Biochemist: The target is a type II toxin-antitoxin system HigB family toxin from Solidesulfovibrio: MRVVSKRTLATFWTTHPQAAGPLAAWHDAISSREWKNLAELRQLSRTVDYVGGDRFVFNIAGNKFRLIVKIDFRSQLAFVRFIGTHKEYDGIDNVSSV

The starting minibinder is: MKELEEILLEYAPELYEIFKKIAEKNPGLSFLELVKLFFAEMKEYRGAGVPASFFESLDDLRDLAEDFADAKLEEKRRRQ

Structural biologist: All structures and binding outcomes here are computed predictions, not measurements.

Biochemist: The first round pairs L4F, which has no steady target contact, with A71Q, where alanine grazes target R2. Does the variant lose affinity?

Structural biologist: No, it gains predicted affinity and becomes the working design. Q71 hydrogen-bonds to target R2, while F4 stays off the target. The longer polar side chain plausibly helps, though the mutations aren't tested separately.

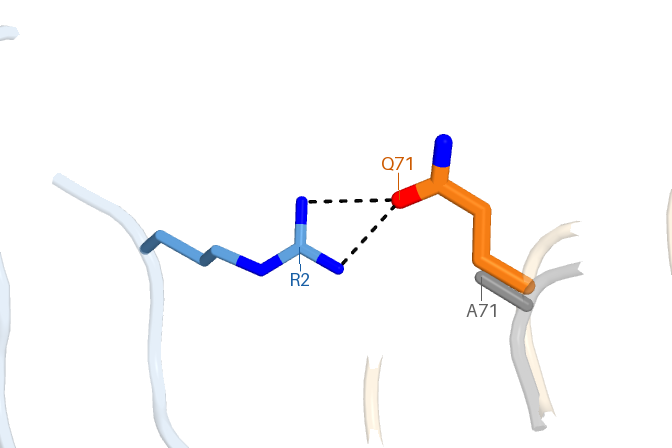
A71Q beside target R2, with the old side chain gray, the new one orange and target residues blue. Throughout, dashed lines are the polar contacts of just the one model drawn; the description keeps to bonds found in a majority of the models.

Biochemist: D67 in helix 4 salt-bridges target R2 and rests against target S5. Does D67A hold on more tightly?

Structural biologist: Seemingly not; its predicted grip stays similar, so D67 stays. A67 packs against target V4, and binder D60 leaves target F79. New bonds from binder E10 to target R74, and binder Y11 to target D72 and S75, may offset the lost bridge.

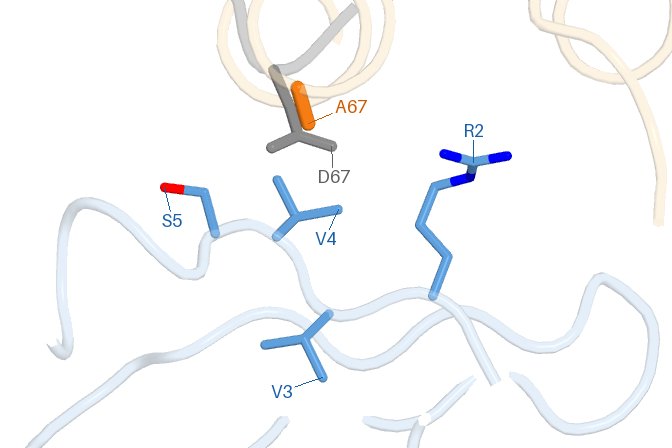
D67A with target R2, V3, V4 and S5.

Biochemist: Will D67Y with Q71W, replacing a salt bridge and a hydrogen bond to target R2, let the binder engage more strongly?

Structural biologist: No, less strongly in the prediction, and no reliable binding arrangement emerges. Two bulky rings may fit poorly around that arginine.

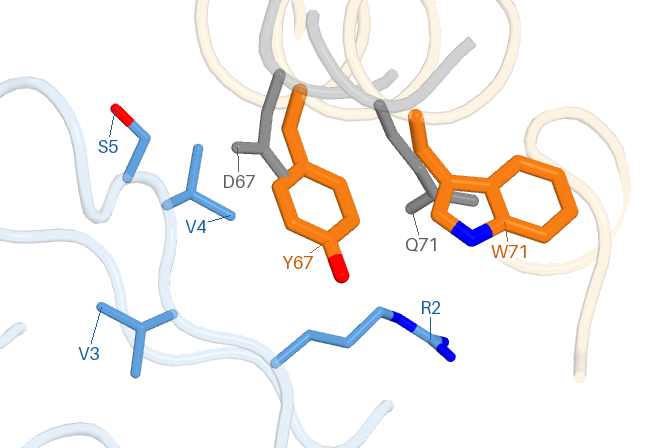
D67Y and Q71W with target R2, V3, V4 and S5.

Biochemist: In helix 1, I7 touches target L77, and Y11 lies against target D72, S75 and L77. Does I7Y with Y11H lose affinity?

Structural biologist: Yes, predicted affinity is lost. Y7 still meets target L77, but H11 only hydrogen-bonds to target D72. The smaller, more polar ring probably covers this patch less well, though Y7 may share the blame.

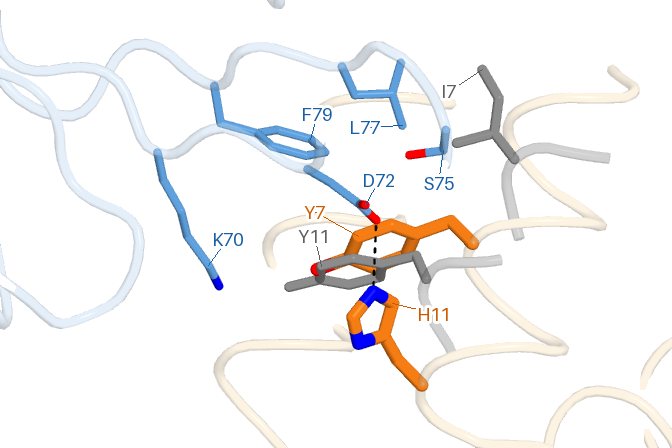
Y11H and I7Y with target D72, S75 and L77, the old binder laid onto the new pose.

Biochemist: E56 and D60 both salt-bridge target K70 and R81; E56 also reaches target R55, and D60 touches target F79. Does E56L with D60Q grip more tightly?

Structural biologist: Seemingly not; the modelled grip loosens greatly, leaving no dependable pose. Removing both negative charges probably deprives this basic cluster of partners.

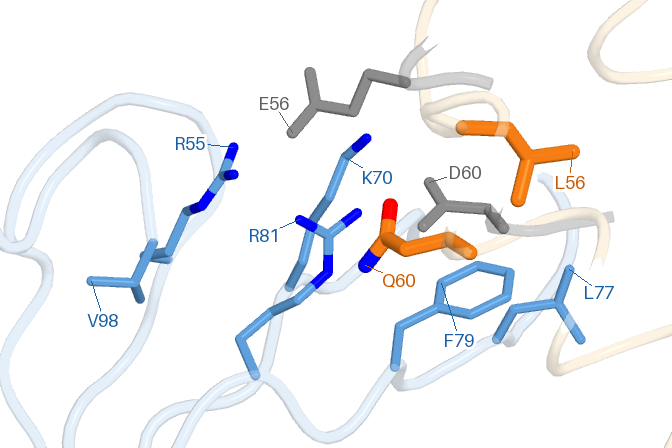
D60Q and E56L overlaid on the earlier pose, with target R55, K70, F79 and R81.

Biochemist: L61, in helix 4, has no steady contact with the target. Will L61V make the binder engage more strongly?

Structural biologist: Yes, much more strongly by prediction, and it joins the working design. V61 makes no steady contact either, so contacts don't explain the gain. The smaller side chain might change how the binder's helices settle together.

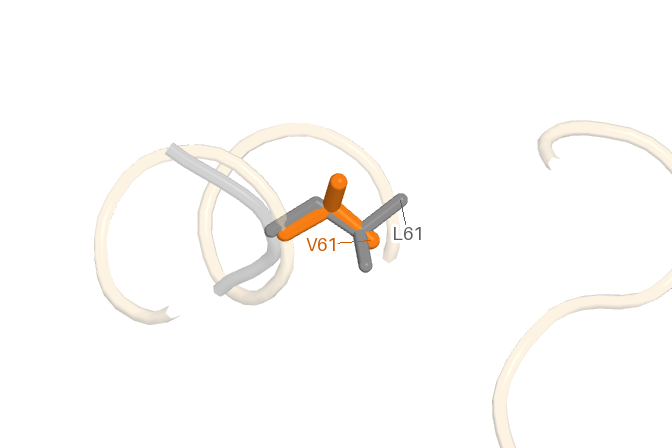
L61V, with no target residue close enough to draw.

Biochemist: Y11 now hydrogen-bonds to target K70 and packs against target D72, S75, L77 and F79. Q71 bonds to target R2. Does Y11I with Q71E lose affinity?

Structural biologist: Yes, computed affinity falls, although E71 salt-bridges target R2. I11 keeps only target L77, while binder E10 and L64 lose their packing on target S75 and L77, respectively. Losing tyrosine's broad ring and hydroxyl probably outweighs the new charge pair.

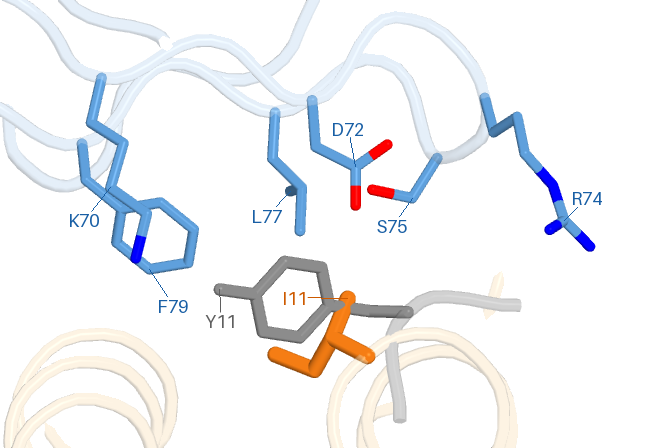
Y11I with target K70, D72, S75, L77 and F79.

Biochemist: Neither V50, in a loop, nor S57, in helix 4, steadily touches the target. Does V50K with S57P hold on more tightly?

Structural biologist: Seemingly yes, in the model, and both enter the working design. Neither new residue makes steady contact, and binder E56 loses its bridges to target R55 and R81, so the contacts offer no explanation. Proline might steady the start of the helix.

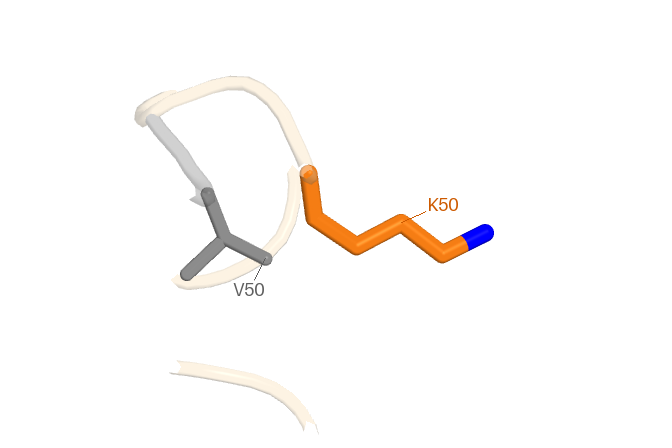
V50K, with no target residue within drawing range.

Biochemist: Will D60K with D67P strengthen engagement? D60 bridges target K70 and R81, and D67 bridges target R2.

Structural biologist: No, predicted engagement is far weaker, with no trustworthy pose. Lysine would face positive charges, and a mid-helix proline could distort helix 4. Either might be enough.

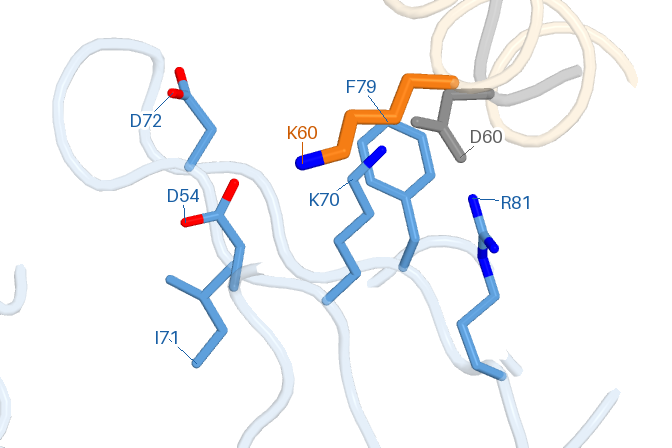
D60K overlaid on the earlier pose, with target K70, F79 and R81.

Biochemist: E56 now lacks steady target contact, and E66 only brushes target R7. Does E56A with E66K lose affinity?

Structural biologist: No, predicted affinity is preserved, and the working design stands. A56 stays off the target, and K66 sits near the like charge of target R7. Both acids appear dispensable here.

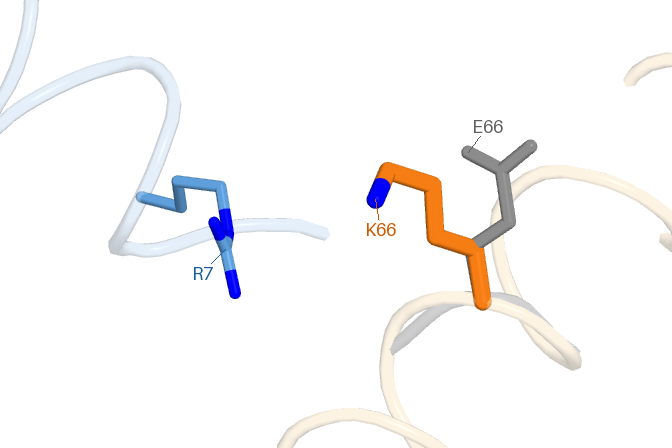
E66K beside target R7.

Biochemist: Does D60N with D67S grip more tightly? These replace the acids bridging target K70 and R81, and target R2.

Structural biologist: Seemingly not; the predicted grip loosens sharply. N60 still touches target F79 and hydrogen-bonds to target R81, and S67 bonds to target R2, but the salt bridges are gone. Since D67A was tolerated earlier, the charge at 60 is probably the greater loss.

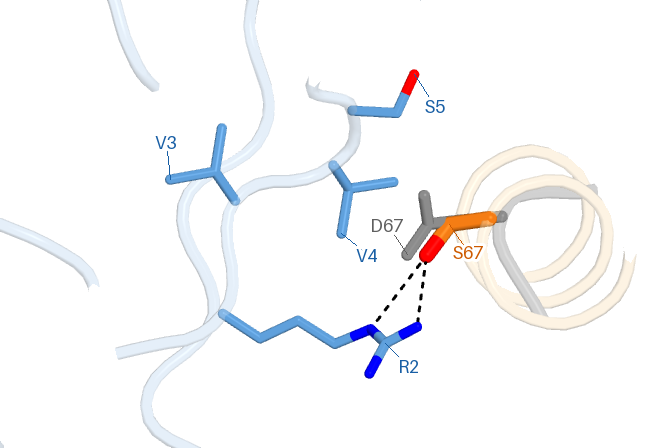
D67S with target R2, V3, V4 and S5.

Biochemist: Q71 hydrogen-bonds to target R2. Will Q71Y alone let the binder engage more strongly?

Structural biologist: No, far less strongly in the model. Y71 finds no steady contact. A rigid ring seems unable to replace the flexible amide, and its bulk may also hurt, which would fit the earlier tryptophan variant.

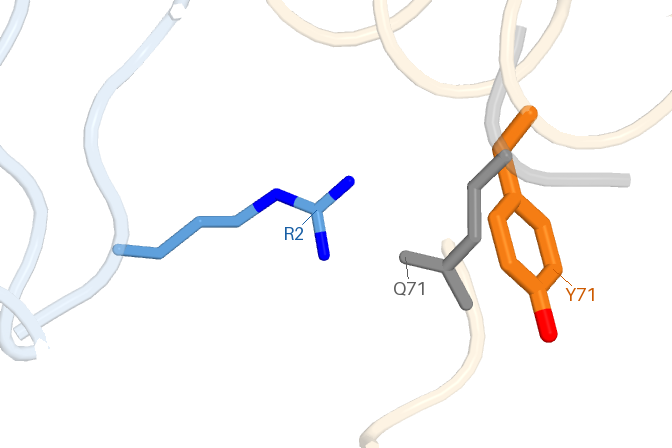
Q71Y beside target R2.

Biochemist: Does E66K by itself, changing the glutamate that skims target R7, lose affinity?

Structural biologist: No, computed affinity holds, and E66 stays. K66 again lies near target R7, perhaps with enough room at the interface's edge to limit repulsion.

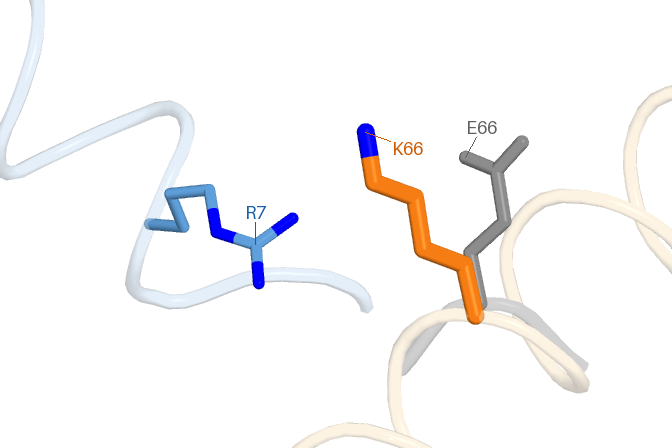
E66K alone, with target R7.

Biochemist: I7 rests on target L77, and D67 contacts target R2 and S5. Does I7V with D67Q hold on more tightly?

Structural biologist: Seemingly not; its modelled grip loosens. V7 still touches target L77. Q67 hydrogen-bonds to target R2 and the V3 backbone and packs against target V4, but binder Q71 loses target R2 and binder E10 loses target S75. Glutamine may displace Q71, or valine may cover less surface.

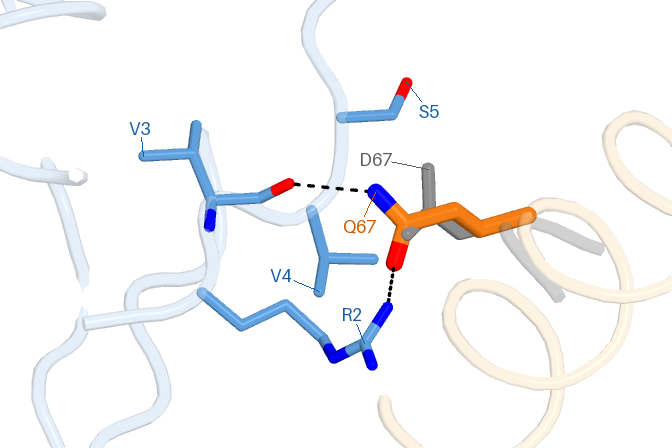
D67Q with target R2, V3, V4 and S5.

Biochemist: L64 lightly touches target R2, V4, L77 and F79, while F68 packs against target R2. Will L64Q with F68V strengthen engagement?

Structural biologist: No, predicted engagement drops greatly, and the binder has no convincing placement. A polar amide probably suits that largely hydrophobic patch poorly, and valine removes the ring lying against the arginine.

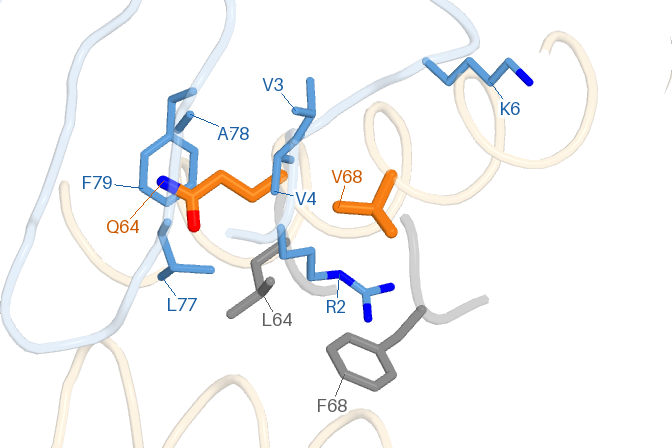
L64Q and F68V overlaid on the earlier pose, with target R2, V4, L77 and F79.

Biochemist: D63 grazes target V4, and D70 salt-bridges target R7. Does D63E with D70E lose affinity?

Structural biologist: No, predicted affinity is preserved, though neither mutation is kept. E70 retains the bridge, E63 brushes target V4 and F79, and binder D67 leaves target S5. With charge conserved, the extra length seems tolerable.

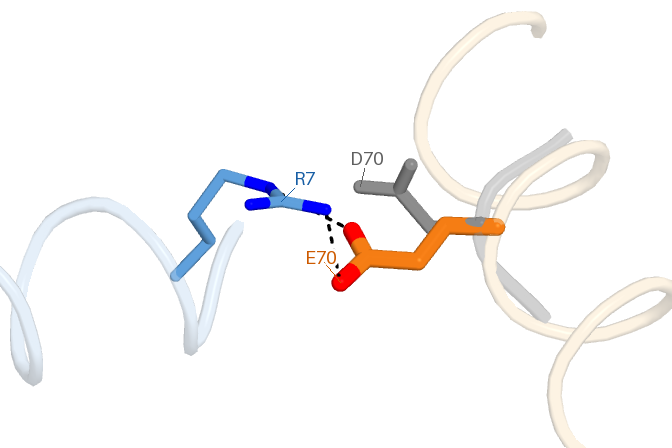
D70E beside target R7.

Biochemist: E10 lies against target S75, and F68 against target R2. Does E10L with F68V grip more tightly?

Structural biologist: Seemingly not; the computed grip loosens. L10 keeps target S75 and forms a backbone hydrogen bond with target R74. V68 hardly reaches target R2, which gains a bridge from binder E3. Both F68V variants fare worse, suggesting the ring matters, though it is never changed alone.

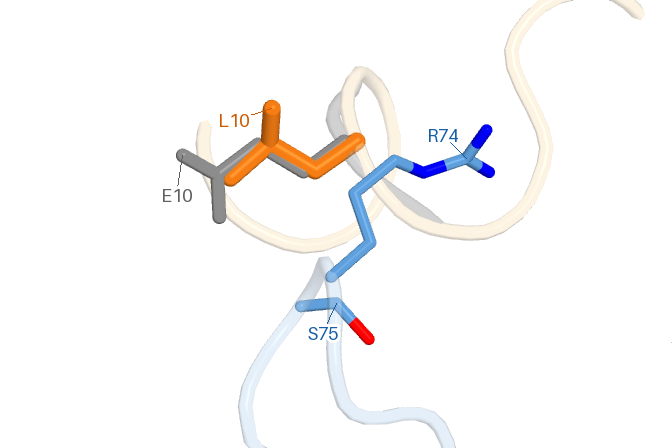
E10L with target R74 and S75.

Biochemist: L9, in helix 1, has no steady target contact. Will L9K let the binder engage more strongly?

Structural biologist: No, about as strongly by prediction, so L9 stays. Lysine also makes no steady contact, which probably explains why its charge matters little.

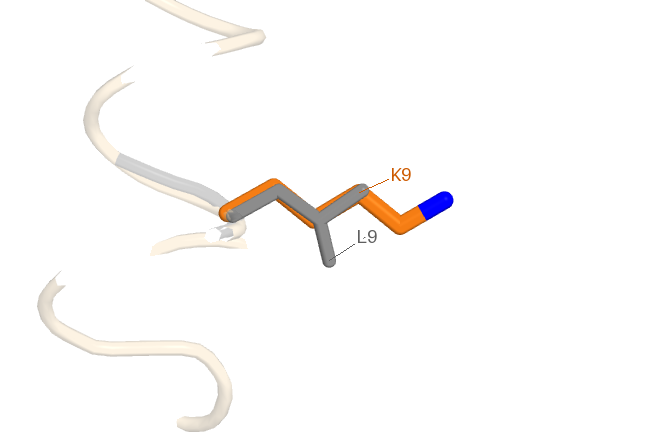
L9K, with no target residue near enough to show.

Biochemist: A48 sits in a loop without steady target contact. Does A48M lose affinity?

Structural biologist: No, predicted affinity is preserved, and A48 stays. Methionine doesn't engage the target either, so its added bulk seems to contribute little.

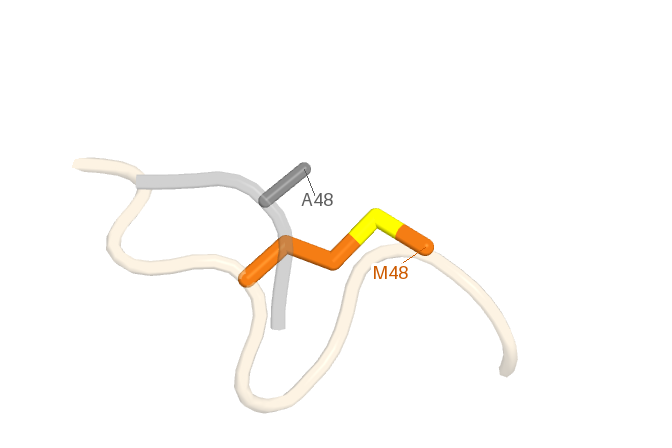
A48M, with no target residue close enough to draw.

Biochemist: Which design is best overall?

Structural biologist: The one carrying L4F, V50K, S57P, L61V and A71Q, predicted to bind far better than the start, with a confidently modelled interface: MKEFEEILLEYAPELYEIFKKIAEKNPGLSFLELVKLFFAEMKEYRGAGKPASFFEPLDDVRDLAEDFADQKLEEKRRRQ

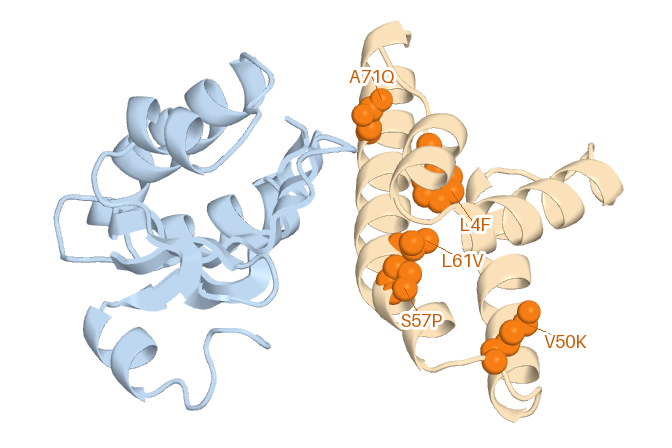
The final complex, target pale blue and binder pale orange, with side chains that differ from the start as orange spheres.

Biochemist: So what does this target want from a binder?

Structural biologist: The predictions favor acids facing its basic residues, around a hydrophobic center. On helix 4, that means D60 against target K70 and R81, and aspartate or glutamate at 70 against target R7. Target R2 is met by the binder's Q71 amide, F68 ring and D67, though alanine is tolerated at 67. Binder I7, Y11 and, more lightly, L64 cover the patch around target L77, with tyrosine also reaching target F79.

The predictions also favor V61, and K50 with P57, none in steady contact with the target. They disfavor aromatic rings at 71 and, judging from paired mutations, losing the negative charge at 60, shrinking 11 or 68, making 64 polar, and putting proline in the middle of helix 4.